Fitting a nanobody to the helices of a HEAT repeat protein

A largely helical surface offers few free backbone groups, so a binder must work mostly with side chains. At this site, on a HEAT repeat protein from Anaeromyxobacter sp. PSR-1, acidic and polar groups that need partners lie beside nonpolar patches that need covering. All structures and binding outcomes here were predicted by computer, not measured.

The target: MRVAAERRAREAVPALVERLRDPEPEVAHLAVGALGQLRDPRAVGPLIDLSQRGDGGMALALVRIIGDIGGPEAEGYLLTLEAGHPEPRVRAAARDALAELRAREAEAGRVAGK

The starting nanobody: EVQLVESGGGLVQTGDSLRLSCAASGSTDPFYIMAWFRQAPGKQRELVARVTRSGIPSYADFAKVRFTISRDTAKQTVYLQMSSLRPEDTAVYYCAVFTRSDLYWGQGTQVTVSS

This is the structural model for those sequences.
């Protein structure tokens, strides 16, 4: 049951990605949250694009969610934010998210390498 | 091995335009983020602009009005169109690209804006 429900939830990822472009901020916010829960790598690029277009209210949340999903594109984006984002709070959040992402990848590498 | 070739720098006058190019090669993975940084004498290196794989740009405040970043994915090349150049834009401009898990830097191209 859980596996089938998770499969159906991940089938919603393309529709949720489309909602990131919704002009109504609350719709975009809900989509960000749902994509963060699903942790599907397909969302990383669209979430980065949203982070780049948007100002304001979701900046720190997007950094955290992008880092939580992870992968090489997320890592690269977080590195560029840490290196050059004008807001110190965003740089610090990117540094923290990057450290957590790398710790998870190191743990995953140990398990995969047995 | 990732290789970056910057071009387009030079000596120009206040008010002039320049277009910087950086061609990237040597990776089997996509270049996820391409960016321009600059470093003026005695200053820290600072971001000028970055562009995502899908082409969404972001700019430092000083660059928002006068500079445009773009990329050509087929050529793996990133551009910085600089207009209305001012003496404070004098710096070495560095191309930066990201693949898999590392950020690669070009050698830099000098831009000098005389008054």
């Amino acid at each position: 049951m859980r596996v089938a429900a998770e499969r159906r939830a991940r089938e919603a990822v393309p529709a949720l990605v489309e909602r990131l472009r919704d002009p109504e901020p609350e719709v975009a916010h809900l989509a960000v949250g749902a994509l963060g829960q699903l942790r599907d790598p397909r969302a990383v690029g669209p979430l980065i694009d949203l982070s780049q277009r948007g100002d304001g209210g979701m900046a720190l949340a997007l950094v955290r969610i992008i880092g939580d999903i992870g992968g090489p594109e997320a890592e690269g984006y977080l590195l560029t934010l840490e290196a050059g984002h004008p807001e110190p709070r965003v740089r610090a959040a990117a540094r923290d998210a990057l450290a957590e992402l790398r710790a998870r990848e190191a743990e995953a590498g140990r398990v995969a390498g047995k | 091995e990732v290789q970056l070739v910057e071009s387009g720098g030079g000596l120009v006058q206040t008010g002039d335009s320049l277009r910087l190019s950086c061609a990237a090669s040597g990776s089997t993975d996509p270049f996820y983020i391409m960016a321009w940084f600059r470093q003026a004498p005695g200053k820290q290196r600072e971001l000028v602009a970055r562009v995502t794989r899908s082409g969404i740009p972001s700019y430092a405040d000083f660059a928002k009005v006068r500079f445009t970043i773009s990329r050509d994915t087929a050529k793996q090349t990133v551009y910085l169109q600089m207009s209305s150049l001012r003496p404070e834009d004098t710096a070495v401009y560095y191309c930066a690209v990201f693949t898999r898990s590392d950020l690669y830097w070009g050698q830099g191209t000098q831009v000098t804006v005389s008054s």

Numbering is sequential along each chain, without an antibody scheme. Initially, the binder's CDR1 lay against target P72, E73, Y77 and T80, while CDR2 hydrogen-bonded to target D49 and Q52. F98 in CDR3 covered target E75, G76 and L79, and the framework met target A83 and G84. This design served as the current lead.

Carrying R53L, P57D and S58T in CDR2, the first mutant was predicted to bind more weakly. Binder R53 had grazed target E73, while P57 and S58 had bordered target Q52. The mutant could not be placed reliably, leaving the cause unclear.

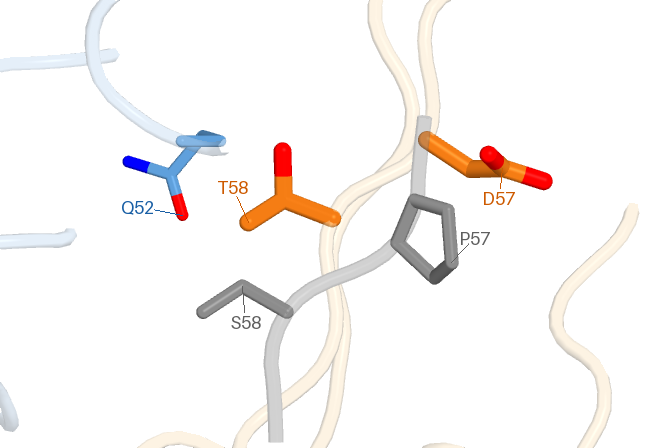
S58T and P57D near target Q52, with old side chains gray, new ones orange and target residues blue. Only one of the repeated predictions is pictured each time, with dashes for its possible hydrogen bonds; the text follows the consensus of the predictions, so the two can differ.

D29E, S54R and I56Y brought a predicted loss of affinity. D29 in CDR1 had no steady partner, but binder S54 had hydrogen-bonded to target D49, against which I56 rested. Two larger side chains may have crowded that spot, though no dependable pose emerged.

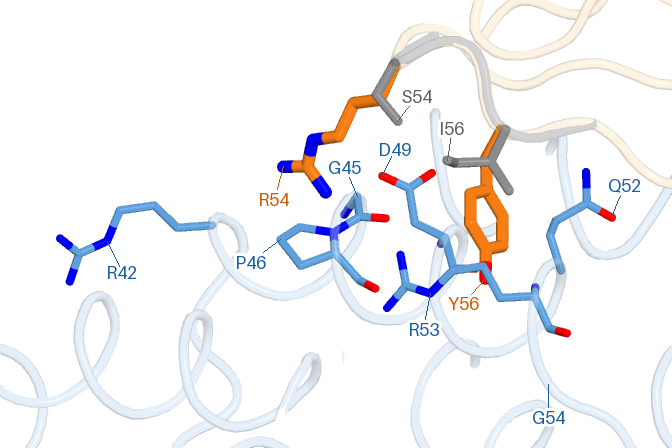
I56Y and S54R, overlaid on the earlier pose, near target P46, D49 and Q52.

With Y32K, V51Q and R53K, predicted binding moved upward. Binder K32 kept target P72 but lost E73, Q51 gave up a marginal contact with target Q52, and K53 still only brushed target E73. Elsewhere, binder R50 gained a hydrogen bond to target T80, and framework R45 one to the backbone of target A83. These may explain the gain, although no single edit could be credited. This became the current lead.

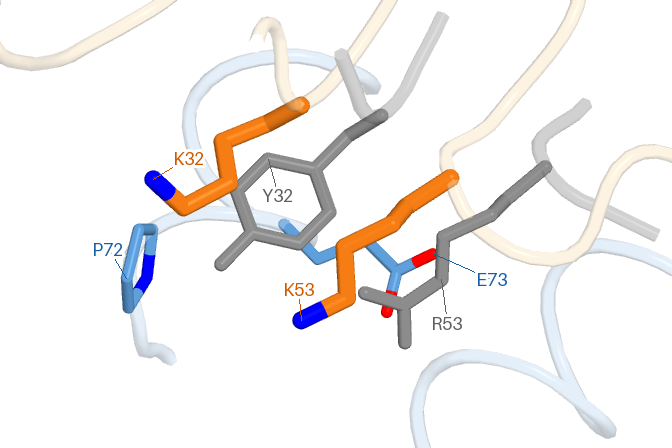
Y32K and R53K beside target P72 and E73.

Computationally, R50E, F98L and S101G bound far less favorably than the current lead. Binder R50 had bridged target Q52 and T80, F98 had covered the stretch from target P72 to L79, and the backbone of S101 had bonded to target R102. With all three altered, no convincing complex formed.

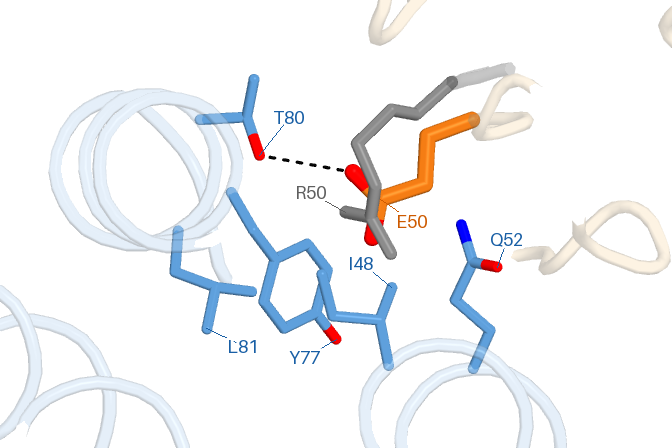
R50E among target Q52, Y77 and T80.

Predicted affinity fell steeply with S54G, S58D and D102G, and the pose became uncertain. Binder S54 and D102 had made only glancing contacts, whereas S58 had hydrogen-bonded to target Q52, making it a plausible source of the loss.

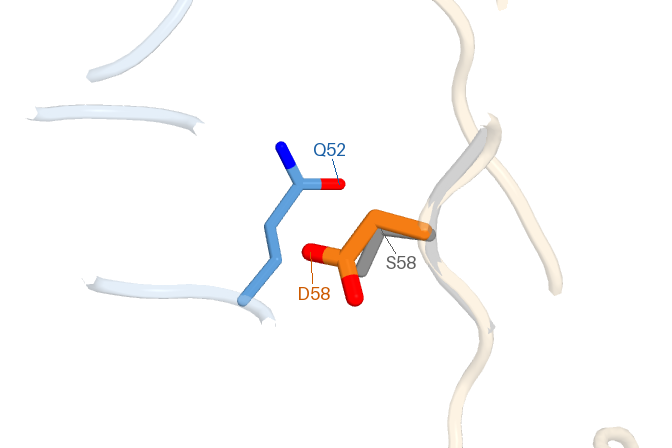
S58D, overlaid on the earlier pose, beside target Q52.

Carrying K32S, I33D and T52D, the binder was expected to hold much more weakly. Its I33 had lain on target G76 and Y77, with K32 on P72 and T52 close to E73. Added carboxylates near a nonpolar patch and a glutamate could be costly, but there was no trustworthy pose to inspect.

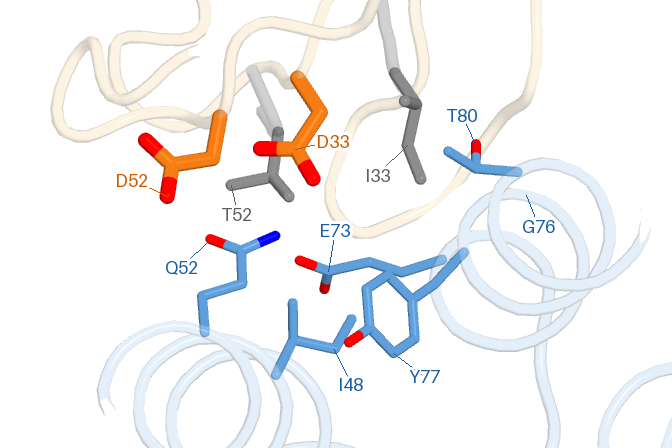
I33D and T52D near target E73, G76 and Y77.

R50M, F98I and S101W gave a large predicted loss, again without a settled pose. Methionine could not reproduce binder R50's hydrogen bonds to target Q52 and T80, and isoleucine lacked the ring that F98 laid over target G76. Either change, or the bulky tryptophan, might have been responsible.

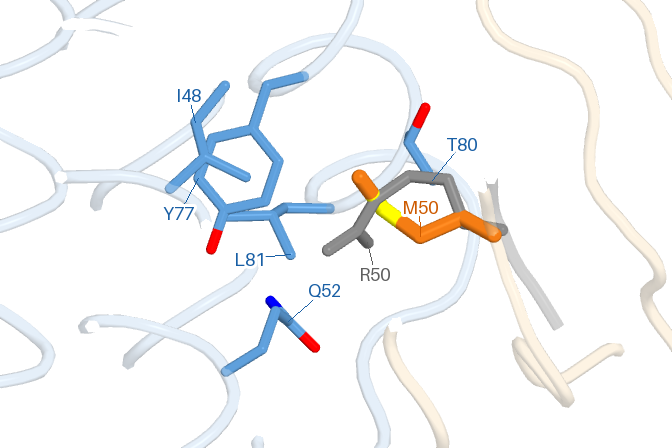
R50M near target Q52, Y77 and T80.

For I33Q alone, computed binding went down. The glutamine kept target G76 but traded Y77 for E73, and binder R50 also lost its packing against Y77. A polar amide seemed a poorer neighbor for the tyrosine ring than isoleucine. The current lead stood.

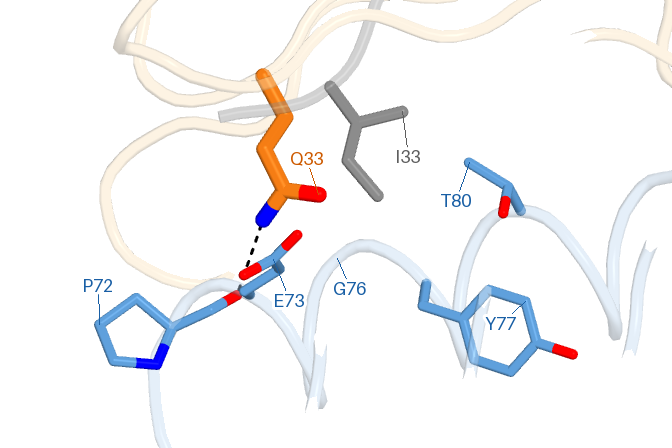
I33Q near target E73, G76 and Y77.

In the calculations, K32Y bound far more favorably. The restored tyrosine rested on target P72, as the lysine had, but CDR2 now engaged target E73: T52 packed against it, and the backbones of K53 and S54 hydrogen-bonded to it. A ring against proline may have seated the neighboring loop better. This became the current lead, retaining V51Q and R53K, and suggested that the earlier gain had come despite Y32K.

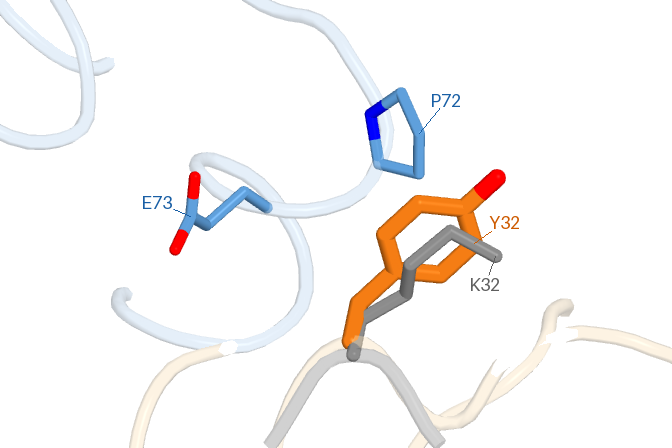
K32Y beside target P72 and E73.

Predicted affinity was about maintained with Y32W, S54R and F98Y. Binder W32 covered target P72 and E73, and Y98 kept the phenylalanine's contacts while hydrogen-bonding to target E75. However, binder positions 53 and 54 lost their bonds to target E73. Gains and losses may have cancelled, and the edits were not kept.

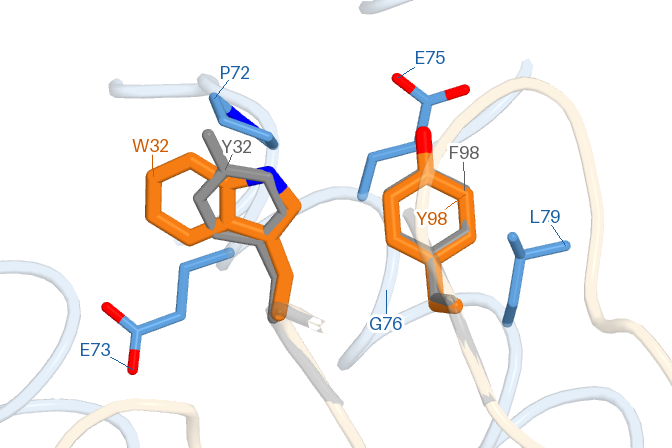
F98Y and Y32W near target P72, E73, E75, G76 and L79.

Carrying R50D, I56Y and S101K, the binder formed a stronger predicted interaction. Its D50 kept the hydrogen bond to target T80 but released Q52 and Y77. Binder Y56 spread across target G45, P46 and D49, and K101 preserved the backbone bond to target R102. Binder L47 now reached target T80 and the Y59 backbone bonded to target Q52, although R45 let go of target A83. A shorter residue at 50 and a broader one at 56 may together have improved the fit. All three edits entered the current lead.

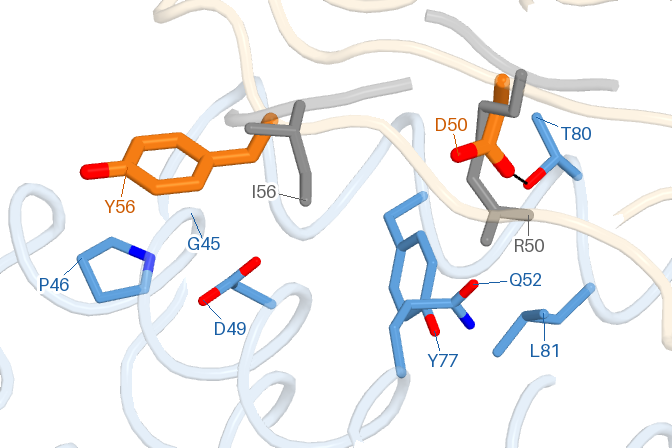
R50D and I56Y near target G45, P46, D49, Q52 and T80.

I33K produced a large predicted loss and no credible pose. Like glutamine, lysine put a polar group where binder I33 had covered target G76 and Y77, suggesting that this position needed a nonpolar side chain.

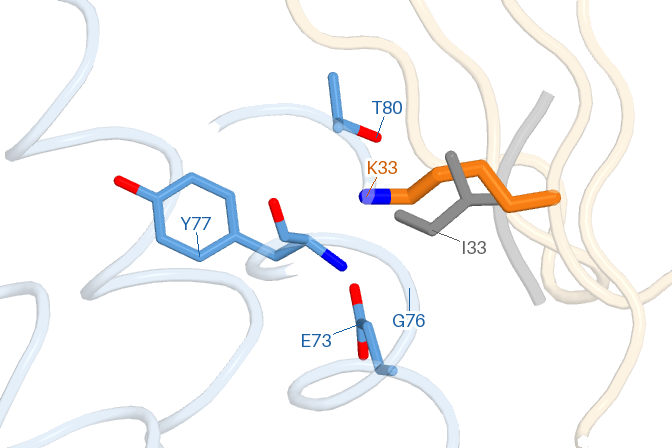
I33K near target G76 and Y77.

With T52A, predicted binding dropped sharply. The alanine still touched target E73, but binder D50 lost its hydrogen bond to target T80. Threonine may have supported the shape of CDR2, since its direct contact explained little.

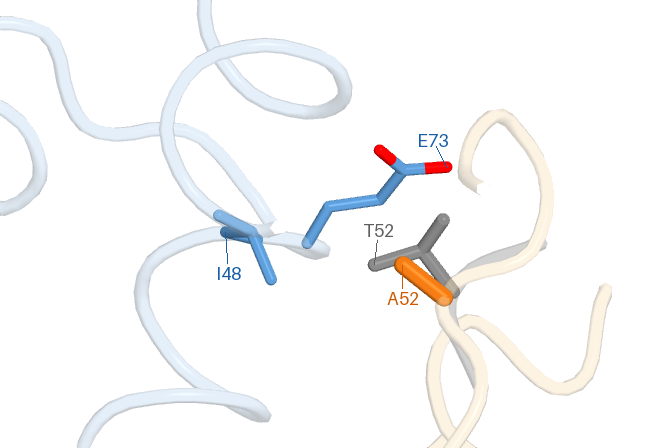
T52A near target I48 and E73.

D50R, T52S and Y56I compared very unfavorably in the modelling. Binder R50 regained target Y77 and S52 hydrogen-bonded to target E73, but I56 left target G45 and P46 uncovered. The contacts of binder L47 with target T80 and Y59 with target Q52 also vanished. New contacts apparently did not make up for those surrendered.

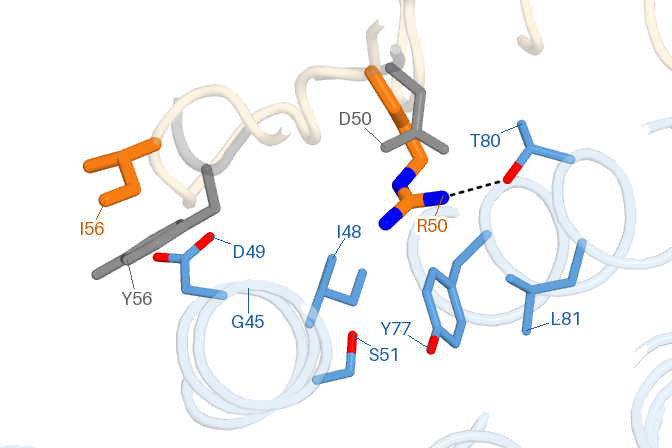
D50R and Y56I near target G45, D49, Y77 and T80.

Predicted affinity decreased greatly with S54V, S58D and L103Y, leaving no reliable pose. The edits removed the binder hydroxyls that had bonded to target E73 and Q52, and enlarged the CDR3 leucine lying on target L79 and T80. Their effects could not be separated.

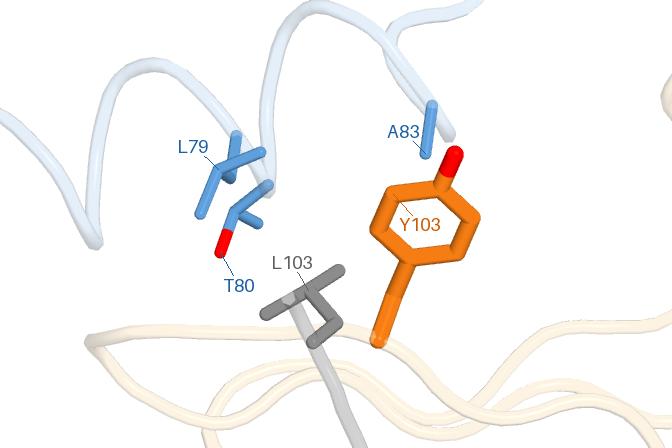
L103Y near target L79, T80 and A83.

Carrying Y32L, S54I and K101R, the binder was predicted to bind far more weakly. It lost its ring against target P72 and a hydroxyl for target E73, while the lysine had bonded to target R102 only through its backbone. The first two looked likelier causes, though the pose was unresolved.

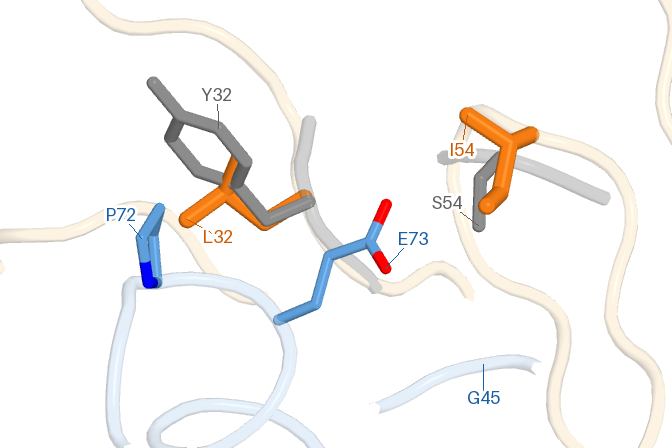
Y32L and S54I, overlaid on the earlier pose, near target P72 and E73.

Y32E, T52I and Y59P meant a heavy predicted loss, with no clear placement. Glutamate brought like charge toward target E73, isoleucine replaced the threonine packed against it, and proline removed the backbone NH from a residue bonded to target Q52. Any could have contributed.

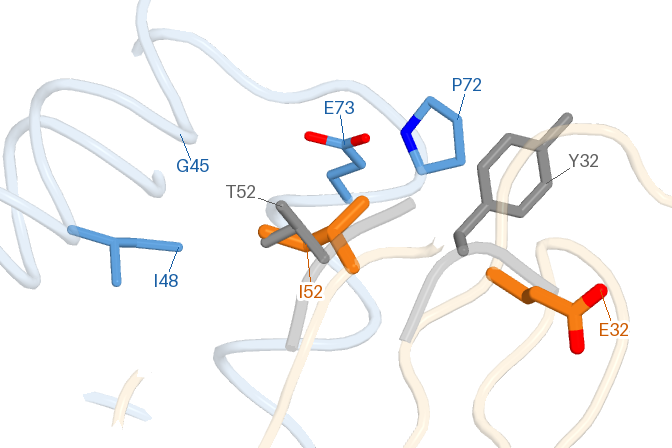
T52I and Y32E, overlaid on the earlier pose, near target P72 and E73.

For D50R, K53R and K101S, computed binding went far downward. These binder positions had bonded to target T80, E73 and R102, respectively. All three edits restored starting residues, yet no firm pose resulted, suggesting that their suitability depended on the surrounding sequence.

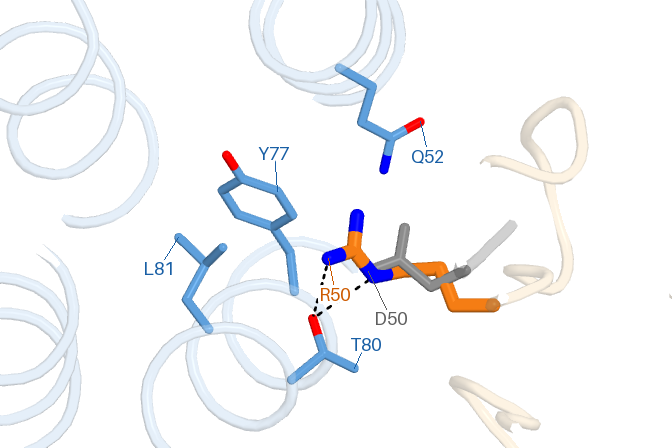
D50R near target Q52, Y77 and T80.

Computationally, S58D alone bound much less favorably and could not be positioned with confidence. Binder S58 had packed against and hydrogen-bonded to target Q52, where a larger, charged group probably fitted badly. This edit might have sufficed to spoil both earlier mutants containing it.

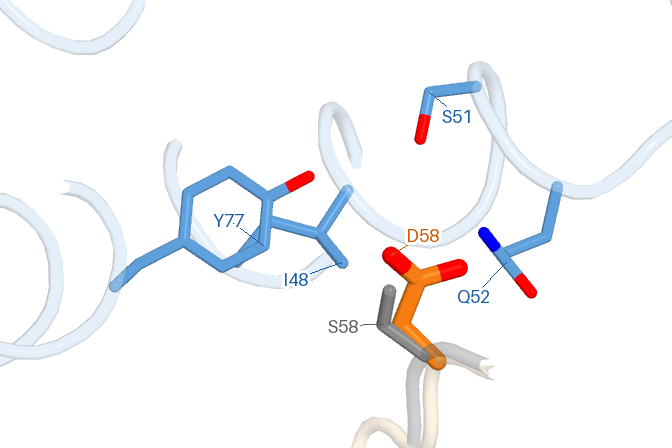
S58D, overlaid on the earlier pose, near target Q52 and Y77.

The best design overall combined R50D, V51Q, R53K, I56Y and S101K. It was predicted to bind far better than the start, through a confidently modelled interface.

Its sequence: EVQLVESGGGLVQTGDSLRLSCAASGSTDPFYIMAWFRQAPGKQRELVADQTKSGYPSYADFAKVRFTISRDTAKQTVYLQMSSLRPEDTAVYYCAVFTRKDLYWGQGTQVTVSS

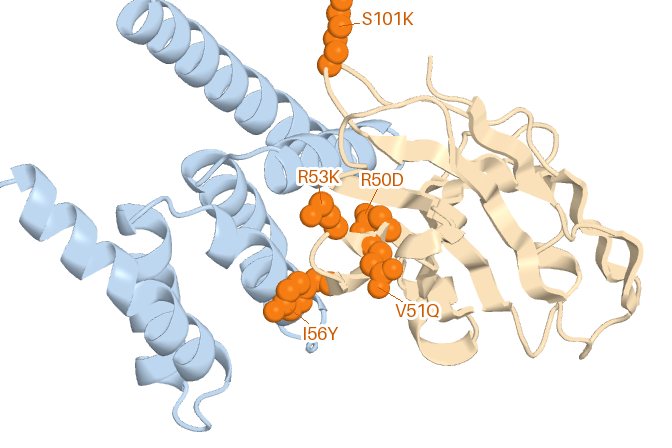
The final complex, with the target pale blue, the binder pale orange and the changed side chains as orange spheres.

For this target, the predictions favored an aromatic residue at binder 32 against target P72, isoleucine at 33 over target G76 and Y77, and threonine at 52 and serine at 58 beside target E73 and Q52. Single edits supported each of these choices. With less certainty, they favored aspartate at binder 50 for target T80, tyrosine at 56 over target G45 and P46, and an aromatic ring at 98 along target P72 to L79. The backbones of binder 53 and 54 and the hydroxyl of S54 served target E73, while binder F37, L47, L103 and W105 covered the patch from target L79 to G84.

The predictions argued against lysine at binder 32, polar or charged residues at 33, alanine at 52 and aspartate at 58. Overall, they favored nonpolar cover for the exposed helix faces, with short polar side chains and backbone groups supplying the hydrogen bonds.